Stepwise changes to a minibinder directed at AlkB

The target is the bacterial alpha-ketoglutarate-dependent dioxygenase AlkB.

Target sequence: MSRVRRLHLSDGAWVDHRSHWLSGHQVLFRQLADGLDWRQASRRMYDRVVDVPRLIARVPDDDRAPPVIAAMATVLSHHYGRPLFQVSANWYRDGRDSVAPHGDRVPHRADTLIAIVSLGHPRRLILRPVRRRVSTAPTSHAFDLGLGDLLVMGGTCQETWEHGVPKAAAAGPRISVIFRQGLPD

Starting minibinder sequence: MARRVLRFEVRSFRPDRRGKTTVRLVLEVDDGGGKFVIKFEVTEEELKELLKLFRRLRRKRKKRDKQ

Modelled complex:
């Protein structure tokens, strides 16, 4: 219910964070867990093939997906002035699932905007500058995201910062629903 | 198919950091399997635009609103 207060980062990056933006997150979690086509990718790492430590799915843009997805996409698209109708999901089954620090760069787009709605058990998202040189000042930001929380990363954030979800010793399951613009043509 | 029940609640008018009045809205979606609530604040101008977009969402099972 509170207004979003924008956190301004270096180089024209920014983050909006709103706790408890979506009520009903437990029901949505169940609907997505049961209804999406979840896959686990593999990746060559050194001298072996390992599973990427999380499940991923596309979220359909029609009536096969819960209607609240389209409602969220519409509200977010209006608020941020961008069509955020490319929707995917990550499922972190427990604390061993993770995603390494990265930026969601899109060629020829300097201002990529990503909106994340997090369902289920809170997990920490770490946001840090892309490594260019050693710094003695604290530069990382941490957000505990779950329970229907909203995080939006904008400006140059996907170019100049990276974000990840580190492994945790104990964590319940979490699904993040990610709203993106389509690829440029 | 899911039903949608939409309710708008005006709680209070609050000045933002620039003194502009905002209206709190509650969007409820009921798909028969669950109830979902999104709460957010808008200006009057934003409310008008949001309602236009929402009507397009409600009618487009076969055709997406593109742009």
């Amino acid at each position: 219910m509170s207004r979003v207060r924008r956190l301004h980062l270096s180089d024209g990056a920014w983050v909006d964070h709103r706790s408890h933006w979506l009520s009903g997150h437990q029901v949505l979690f169940r609907q997505l867990a049961d209804g999406l086509d979840w896959r686990q990718a593999s990746r060559r790492m050194y001298d072996r093939v390992v599973d990427v430590p999380r499940l991923i799915a596309r979220v359909p843009d029609d009536d096969r997906a819960p209607p609240v997805i389209a409602a969220m996409a519409t509200v977010l698209s209006h608020h941020y002035g961008r069509p955020l109708f490319q929707v995917s999901a990550n499922w972190y089954r427990d604390g061993r699932d993770s995603v390494a620090p990265h930026g969601d760069r899109v060629p020829h787009r300097a201002d990529t905007l990503i909106a994340i709605v997090s369902l289920g058990h809170p997990r920490r998202l770490i946001l840090r500058p892309v490594r260019r040189r050693v710094s003695t000042a604290p530069t990382s930001h941490a957000f505990d995201l779950g329970l229907g929380d909203l995080l939006v990363m904008g400006g140059t954030c996907q170019e100049t910062w990276e974000h990840g979800v580190p492994k945790a010793a104990a964590a319940g399951p979490r699904i993040s629903v990610i709203f993106r613009q389509g690829l440029p043509d | 198919m899911a039903r949608r029940v939409l309710r708008f609640e005006v709680r209070s008018f609050r000045p933002d950091r620039r003194g502009k009045t905002t209206v709190r809205l509650v969007l409820e979606v009921d798909d028969g399997g669950g109830k979902f609530v999104i709460k957010f604040e808008v200006t009057e101008e934003e409310l008008k635009e949001l309602l236009k977009l929402f009507r397009r969402l409600r009618r487009k099972r076969k055709k997406r609103d593109k742009q």

Every structure and every effect on binding described here comes from computation, not measurement.

The first step makes three changes to the binder: D to S at position 31, in a loop, and E to R at position 49 and R to M at position 64, both in the helix. The starting design has no reliable placement on the target, so the old residues have no assignable partners. By the model, the variant is less likely to bind. It too is unplaced, leaving no contacts to explain the decline, and the starting sequence remains the working design.

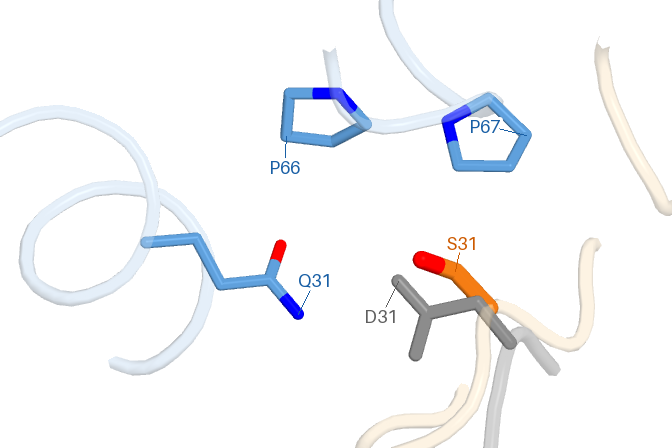
D to S at binder position 31 with target Q31, P66 and P67; in the close-ups, old side chains are gray, new ones orange and target residues blue. Only one of the repeated predictions is pictured each time, with dashes for its possible hydrogen bonds; the text follows the consensus of the predictions, so the two can differ.

The next step changes G to V at position 33, another loop residue without a known partner. The change is predicted to be neutral and is not kept. Adding a branched side chain leaves the binding mode as uncertain as before.

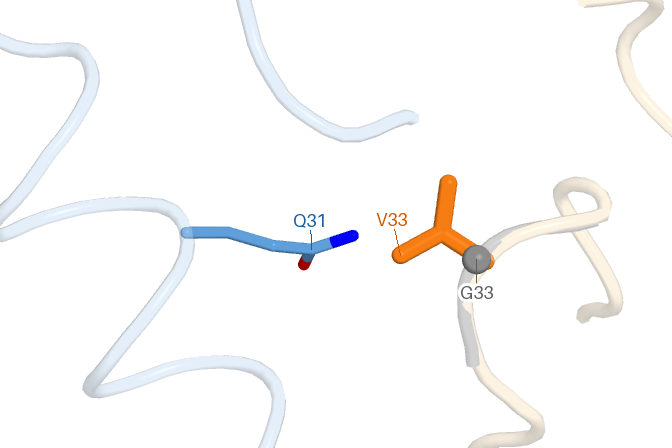
G to V at binder position 33, with target Q31.

F to Y at position 40, in the third strand, is then paired with R to V at position 61, in the helix. Neither old residue has a defined contact. The pair is about equal to the working design by the score and is dropped. Gaining a hydroxyl and losing a charge still yields no settled pose.

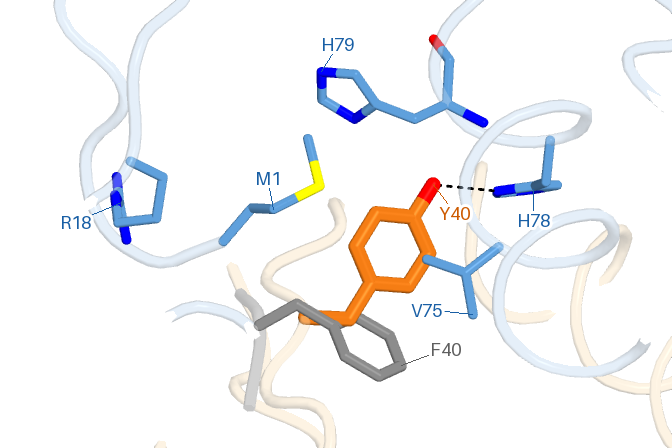
F to Y at binder position 40, with target M1, R18, V75, H78 and H79.

The fourth step changes D to H at position 31 and E to D at position 41, in the third strand, again with no known contacts at stake. The variant is inferior by the score and remains unplaced. Both attempts to replace D31 have fared poorly, but neither isolates it.

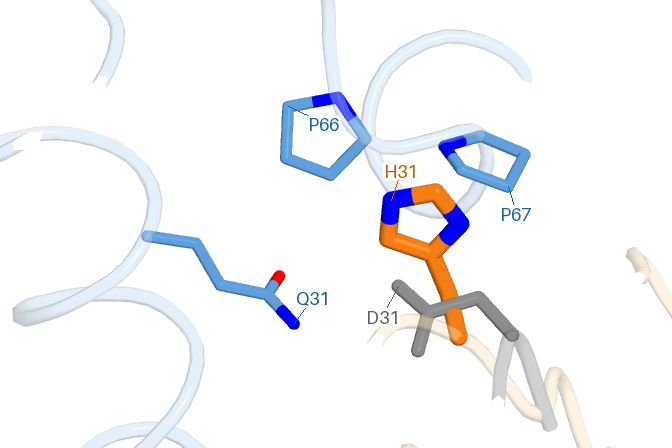
D to H at binder position 31, with target Q31, P66 and P67.

The fifth step changes E to L at position 46, a helix residue with no assigned partner. The modelled interface improves, and the variant becomes the working design. The binder now takes a definite position, with L46 against T74, V75 and H78 of a target helix. Leucine probably supplies a nonpolar anchor where a carboxylate would be costly to bury.

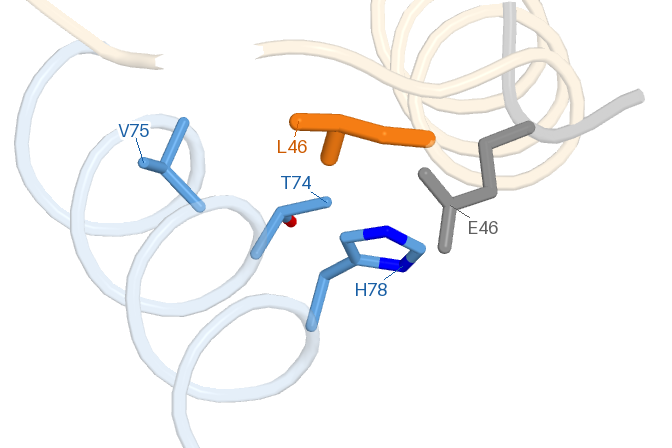
E to L at binder position 46, with target T74, V75 and H78.

Next come K to E at position 39 and K to Q at position 60. K39, in the third strand, has a backbone hydrogen bond to target W21, while K60, in the helix, rests against target D63. Together the changes are predicted to be beneficial, and both are carried forward. E39 keeps the W21 bond, pairs its backbone with that of target M1 and forms salt bridges with target R3 and R18, while Q60 stays against D63. Presenting an acid to these arginines is the likeliest reason, although the changes are not tested separately.

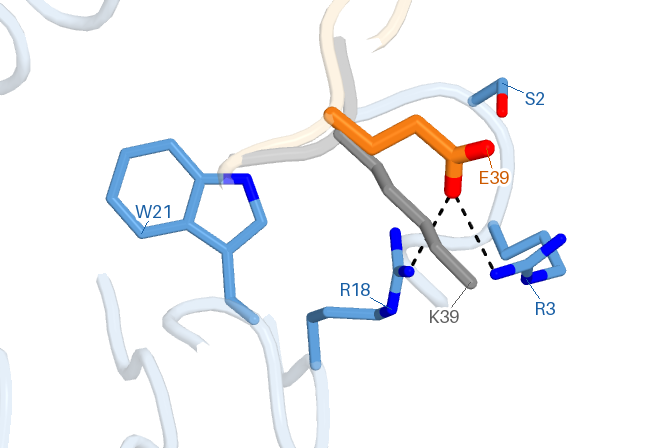
K to E at binder position 39, with target S2, R3, R18 and W21.

The seventh step combines E to T at position 28, V to S at position 37, L to I at position 46 and E to L at position 49. In the second strand, E28 has no lasting contact; in the third, V37 packs against target S23 and pairs with its backbone. L46 lies on target T74 and H78, which E49 only grazes. The modelled interface deteriorates sharply. S37 adds hydrogen bonds to S23, but I46 merely brushes H78, and T28 and L49 find no steady partner. The binder shifts, gaining contact with target P67 while its L27 and F36 leave target V68 and L22. Isoleucine, branched close to the backbone, may fit the anchor site poorly, though the other changes could share the blame.

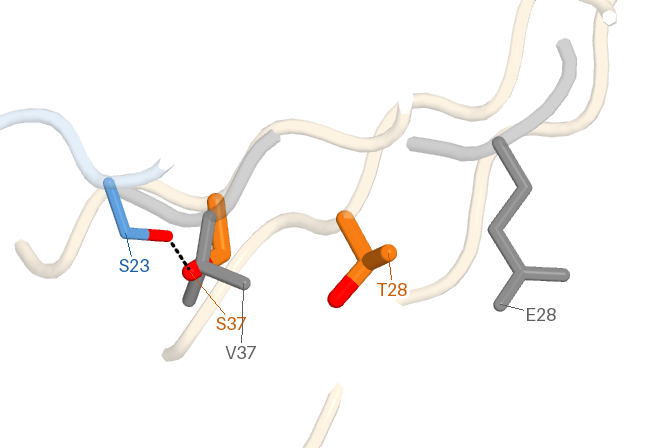
V to S at binder position 37 and E to T at position 28, with target S23.

The following step changes T to I at position 43, Q to M at position 60 and R to V at position 64. T43, in the loop before the helix, hydrogen bonds to target H78; Q60 lies against target D63, and R64 forms a salt bridge with it. The combination is predicted to be strongly deleterious. The binder no longer has a dependable pose, plausibly because the nonpolar replacements remove polar links at both ends of its helix.

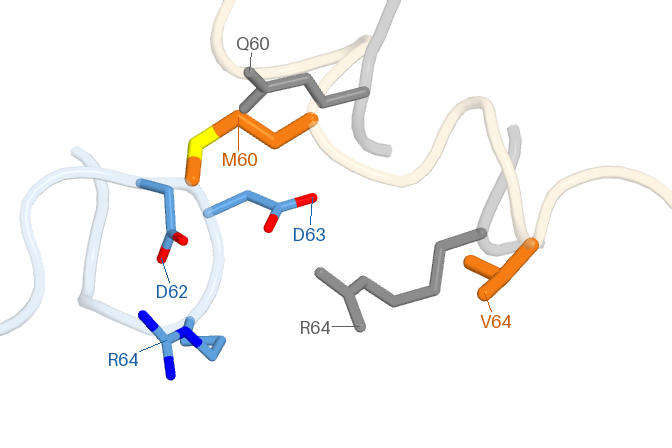
Q to M at binder position 60 and R to V at position 64, with target D62, D63 and R64.

The ninth step changes only T to D at position 43, the residue hydrogen bonded to target H78. By the model, the variant is about as likely to bind, and the working design keeps T43. Aspartate preserves the bond, suggesting that either short, oxygen-bearing side chain serves. The backbone link from binder E39 to target M1 disappears at little apparent cost.

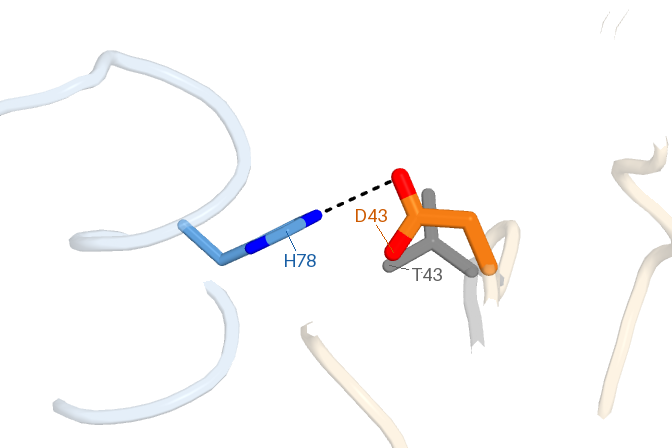
T to D at binder position 43, with target H78.

G to Q at position 33 is then combined with E to Y at position 49. The backbone of G33 hydrogen bonds to target Q31, and E49 sits at the fringe of target T74 and H78. The result is far inferior by the score. No reliable pose survives. The loop may need glycine's flexibility in this binding mode, or tyrosine may crowd the helix contact; the step cannot distinguish the two.

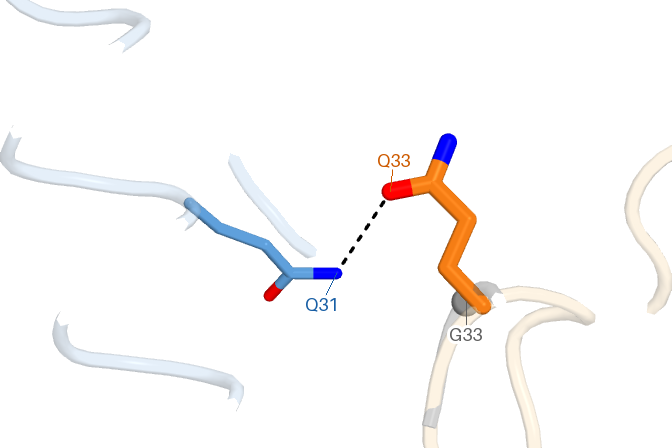
G to Q at binder position 33, with target Q31.

The eleventh step changes T to I at position 22, L to D at position 50 and L to V at position 53. The loop residue T22 touches target S2, while in the helix L50 covers target T74 and V75, and L53 meets target A70. The model makes this variant much less likely to bind. I22 has no steady contact, and the binder slips so that D50 hydrogen bonds to target H78 and V53 packs against it. Binder L27 and F36 again lose their hold on the target. A charge and a shorter side chain probably spoil the nonpolar face that keeps the helices aligned.

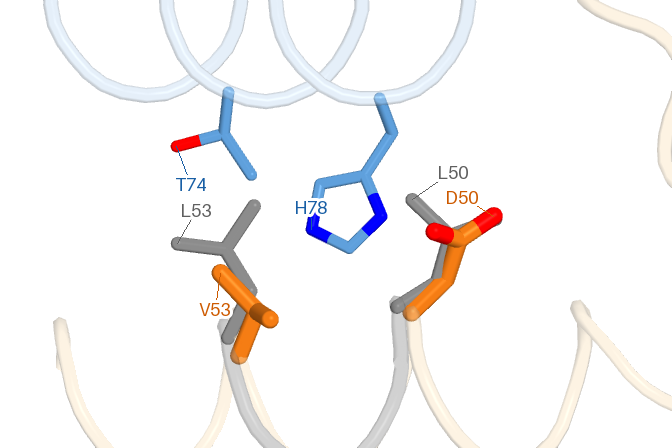
L to V at binder position 53 and L to D at position 50, with target T74 and H78.

The next change, T to A at position 43, again concerns the hydrogen-bonding partner of target H78. It is predicted to be highly deleterious. Alanine makes no steady contact, binder L46 leaves target T74, and binder L53 slides from target A70 to T74. Since aspartate is tolerated here and alanine is not, the hydrogen bond appears to help hold the helix in register.

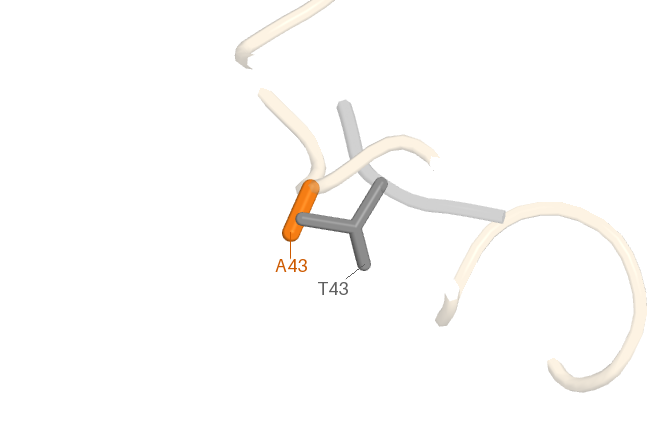
T to A at binder position 43.

The thirteenth step changes E to Q at position 49, which lightly touches target T74 and H78. The modelled interface is essentially unchanged in quality, and E49 stays. Glutamine makes the same glancing contacts, with modest packing gains elsewhere and loss of the bond to target M1. The charge at this edge position seems to matter little.

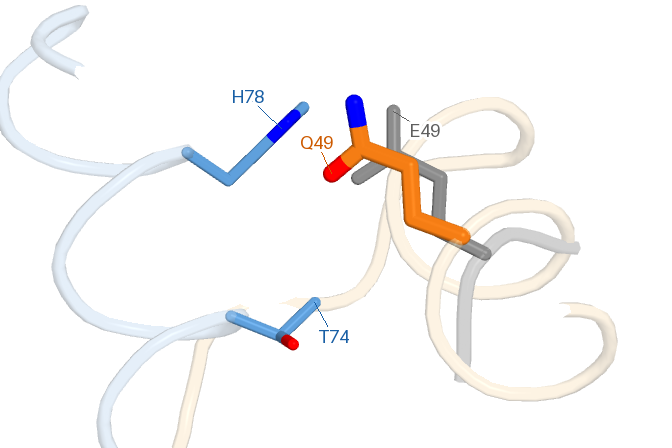
E to Q at binder position 49, with target T74 and H78.

The next step changes L to F at position 27, E to W at position 39, F to W at position 40 and L to F at position 53. L27, in the second strand, contacts target V68, F40 contacts target V75, and L53 contacts target A70; E39 holds the salt bridges and backbone bonds described earlier. The variant is markedly inferior by the score. It cannot be placed with confidence. The larger rings probably overfill the interface, and tryptophan cannot form salt bridges, but no single cause is isolated.

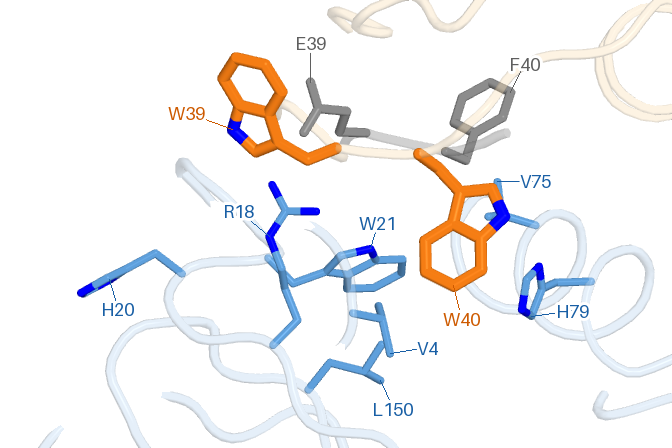
E to W at binder position 39 and F to W at position 40, with target residues including R18, W21, V75 and H79.

The fifteenth step changes V to D at position 5, V to A at position 37 and Q to R at position 67. V5 and Q67, near the chain ends, have no regular partners, while V37 packs against target S23 and pairs with its backbone. This variant is more likely to bind, by the model, and becomes the working design. A37 keeps only the backbone pairing, D5 and R67 make no steady contacts, and the binder loses contacts with target L22 and M1. The contacts do not explain the gain, though the valine at position 37 appears dispensable.

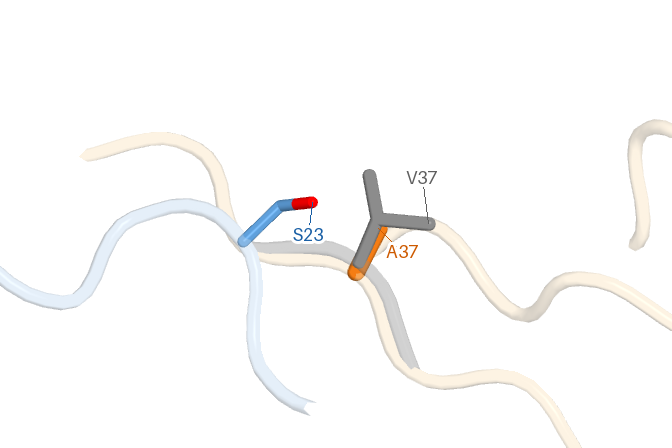
V to A at binder position 37, with target S23.

L to A at position 57 follows, at a helix residue that rests on target P67. The modelled interface deteriorates, so L57 is retained. Alanine no longer reaches the target, and binder L27 and G33 lose their contacts with target P67 and Q31. Leucine's reach to the proline ring probably steadies this side of the complex.

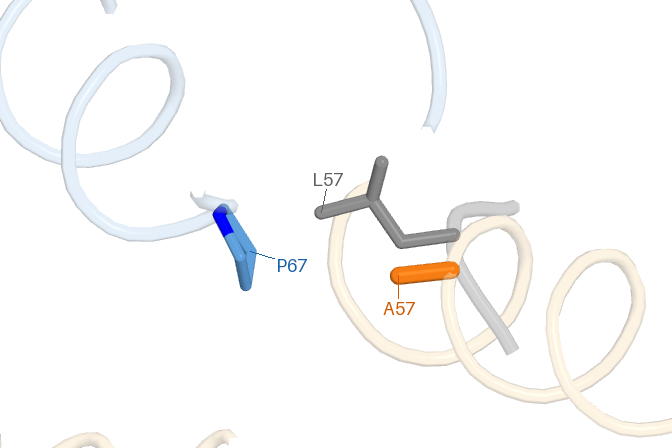
L to A at binder position 57, with target P67.

The seventeenth step changes V to L at position 10, in the first strand, G to K at position 19, in a loop, T to D at position 43, and R to Q at position 58, in the helix. Only T43 has a steady contact, its hydrogen bond to target H78. The variant is superior by the score, and all four changes are kept. D43 both bonds to and packs against H78, while the other three make no lasting contact. Binder D31 now engages target Q31 and P67, and binder I38 reaches target A71, as binder L27 and G33 lose their contacts. Because D43 alone was neutral in an earlier background, the gain may be indirect or combined.

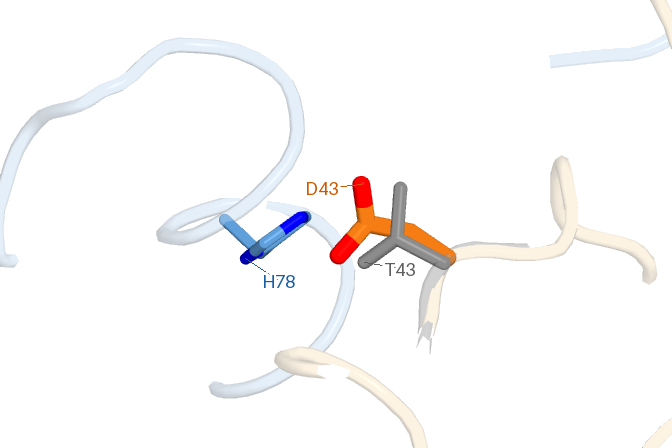
T to D at binder position 43, with target H78.

This design is the best overall, far superior to the start by the score and with a confidently predicted interface. It carries D5, L10, K19, A37, E39, D43, L46, Q58, Q60 and R67.

Final sequence: MARRDLRFELRSFRPDRRKKTTVRLVLEVDDGGGKFAIEFEVDEELLKELLKLFRRLQRQRKKRDKR

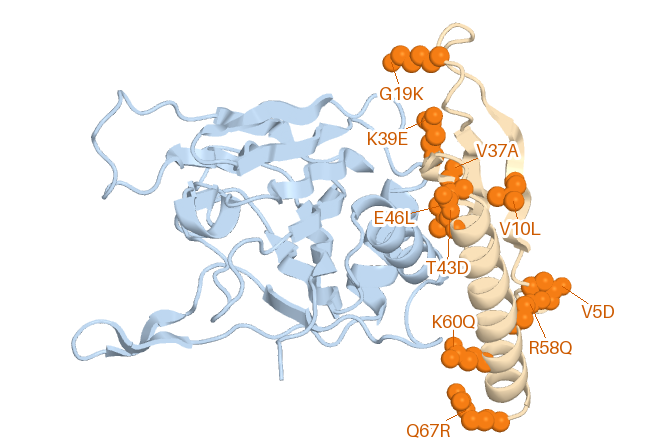
The final complex, with the target pale blue, the binder pale orange and side chains that differ from the start as orange spheres.

Against this target, the predictions favor a nonpolar face laid along the surface from P67 to H78. Binder leucines 46, 50, 53 and 57 provide it, with L46 and L57 supported by single changes. Beside them, binder F36, I38 and F40 cover a patch that includes target W21, L22, V27, L28, V68, M72 and V75, while position 37 pairs with target S23 through its backbone and can be small.

Around this core, the predictions favor an acid at binder position 39 facing target R18, a short hydrogen-bonding residue such as T or D at position 43 for target H78, and polar residues at positions 60 and 64 for target D63. They argue against alanine at positions 43 and 57 and against glutamate at position 46. Less certainly, because the evidence comes from combined changes, they also argue against placing charged or shorter residues in the leucine face, making its polar borders nonpolar, or crowding the interface with larger aromatic rings.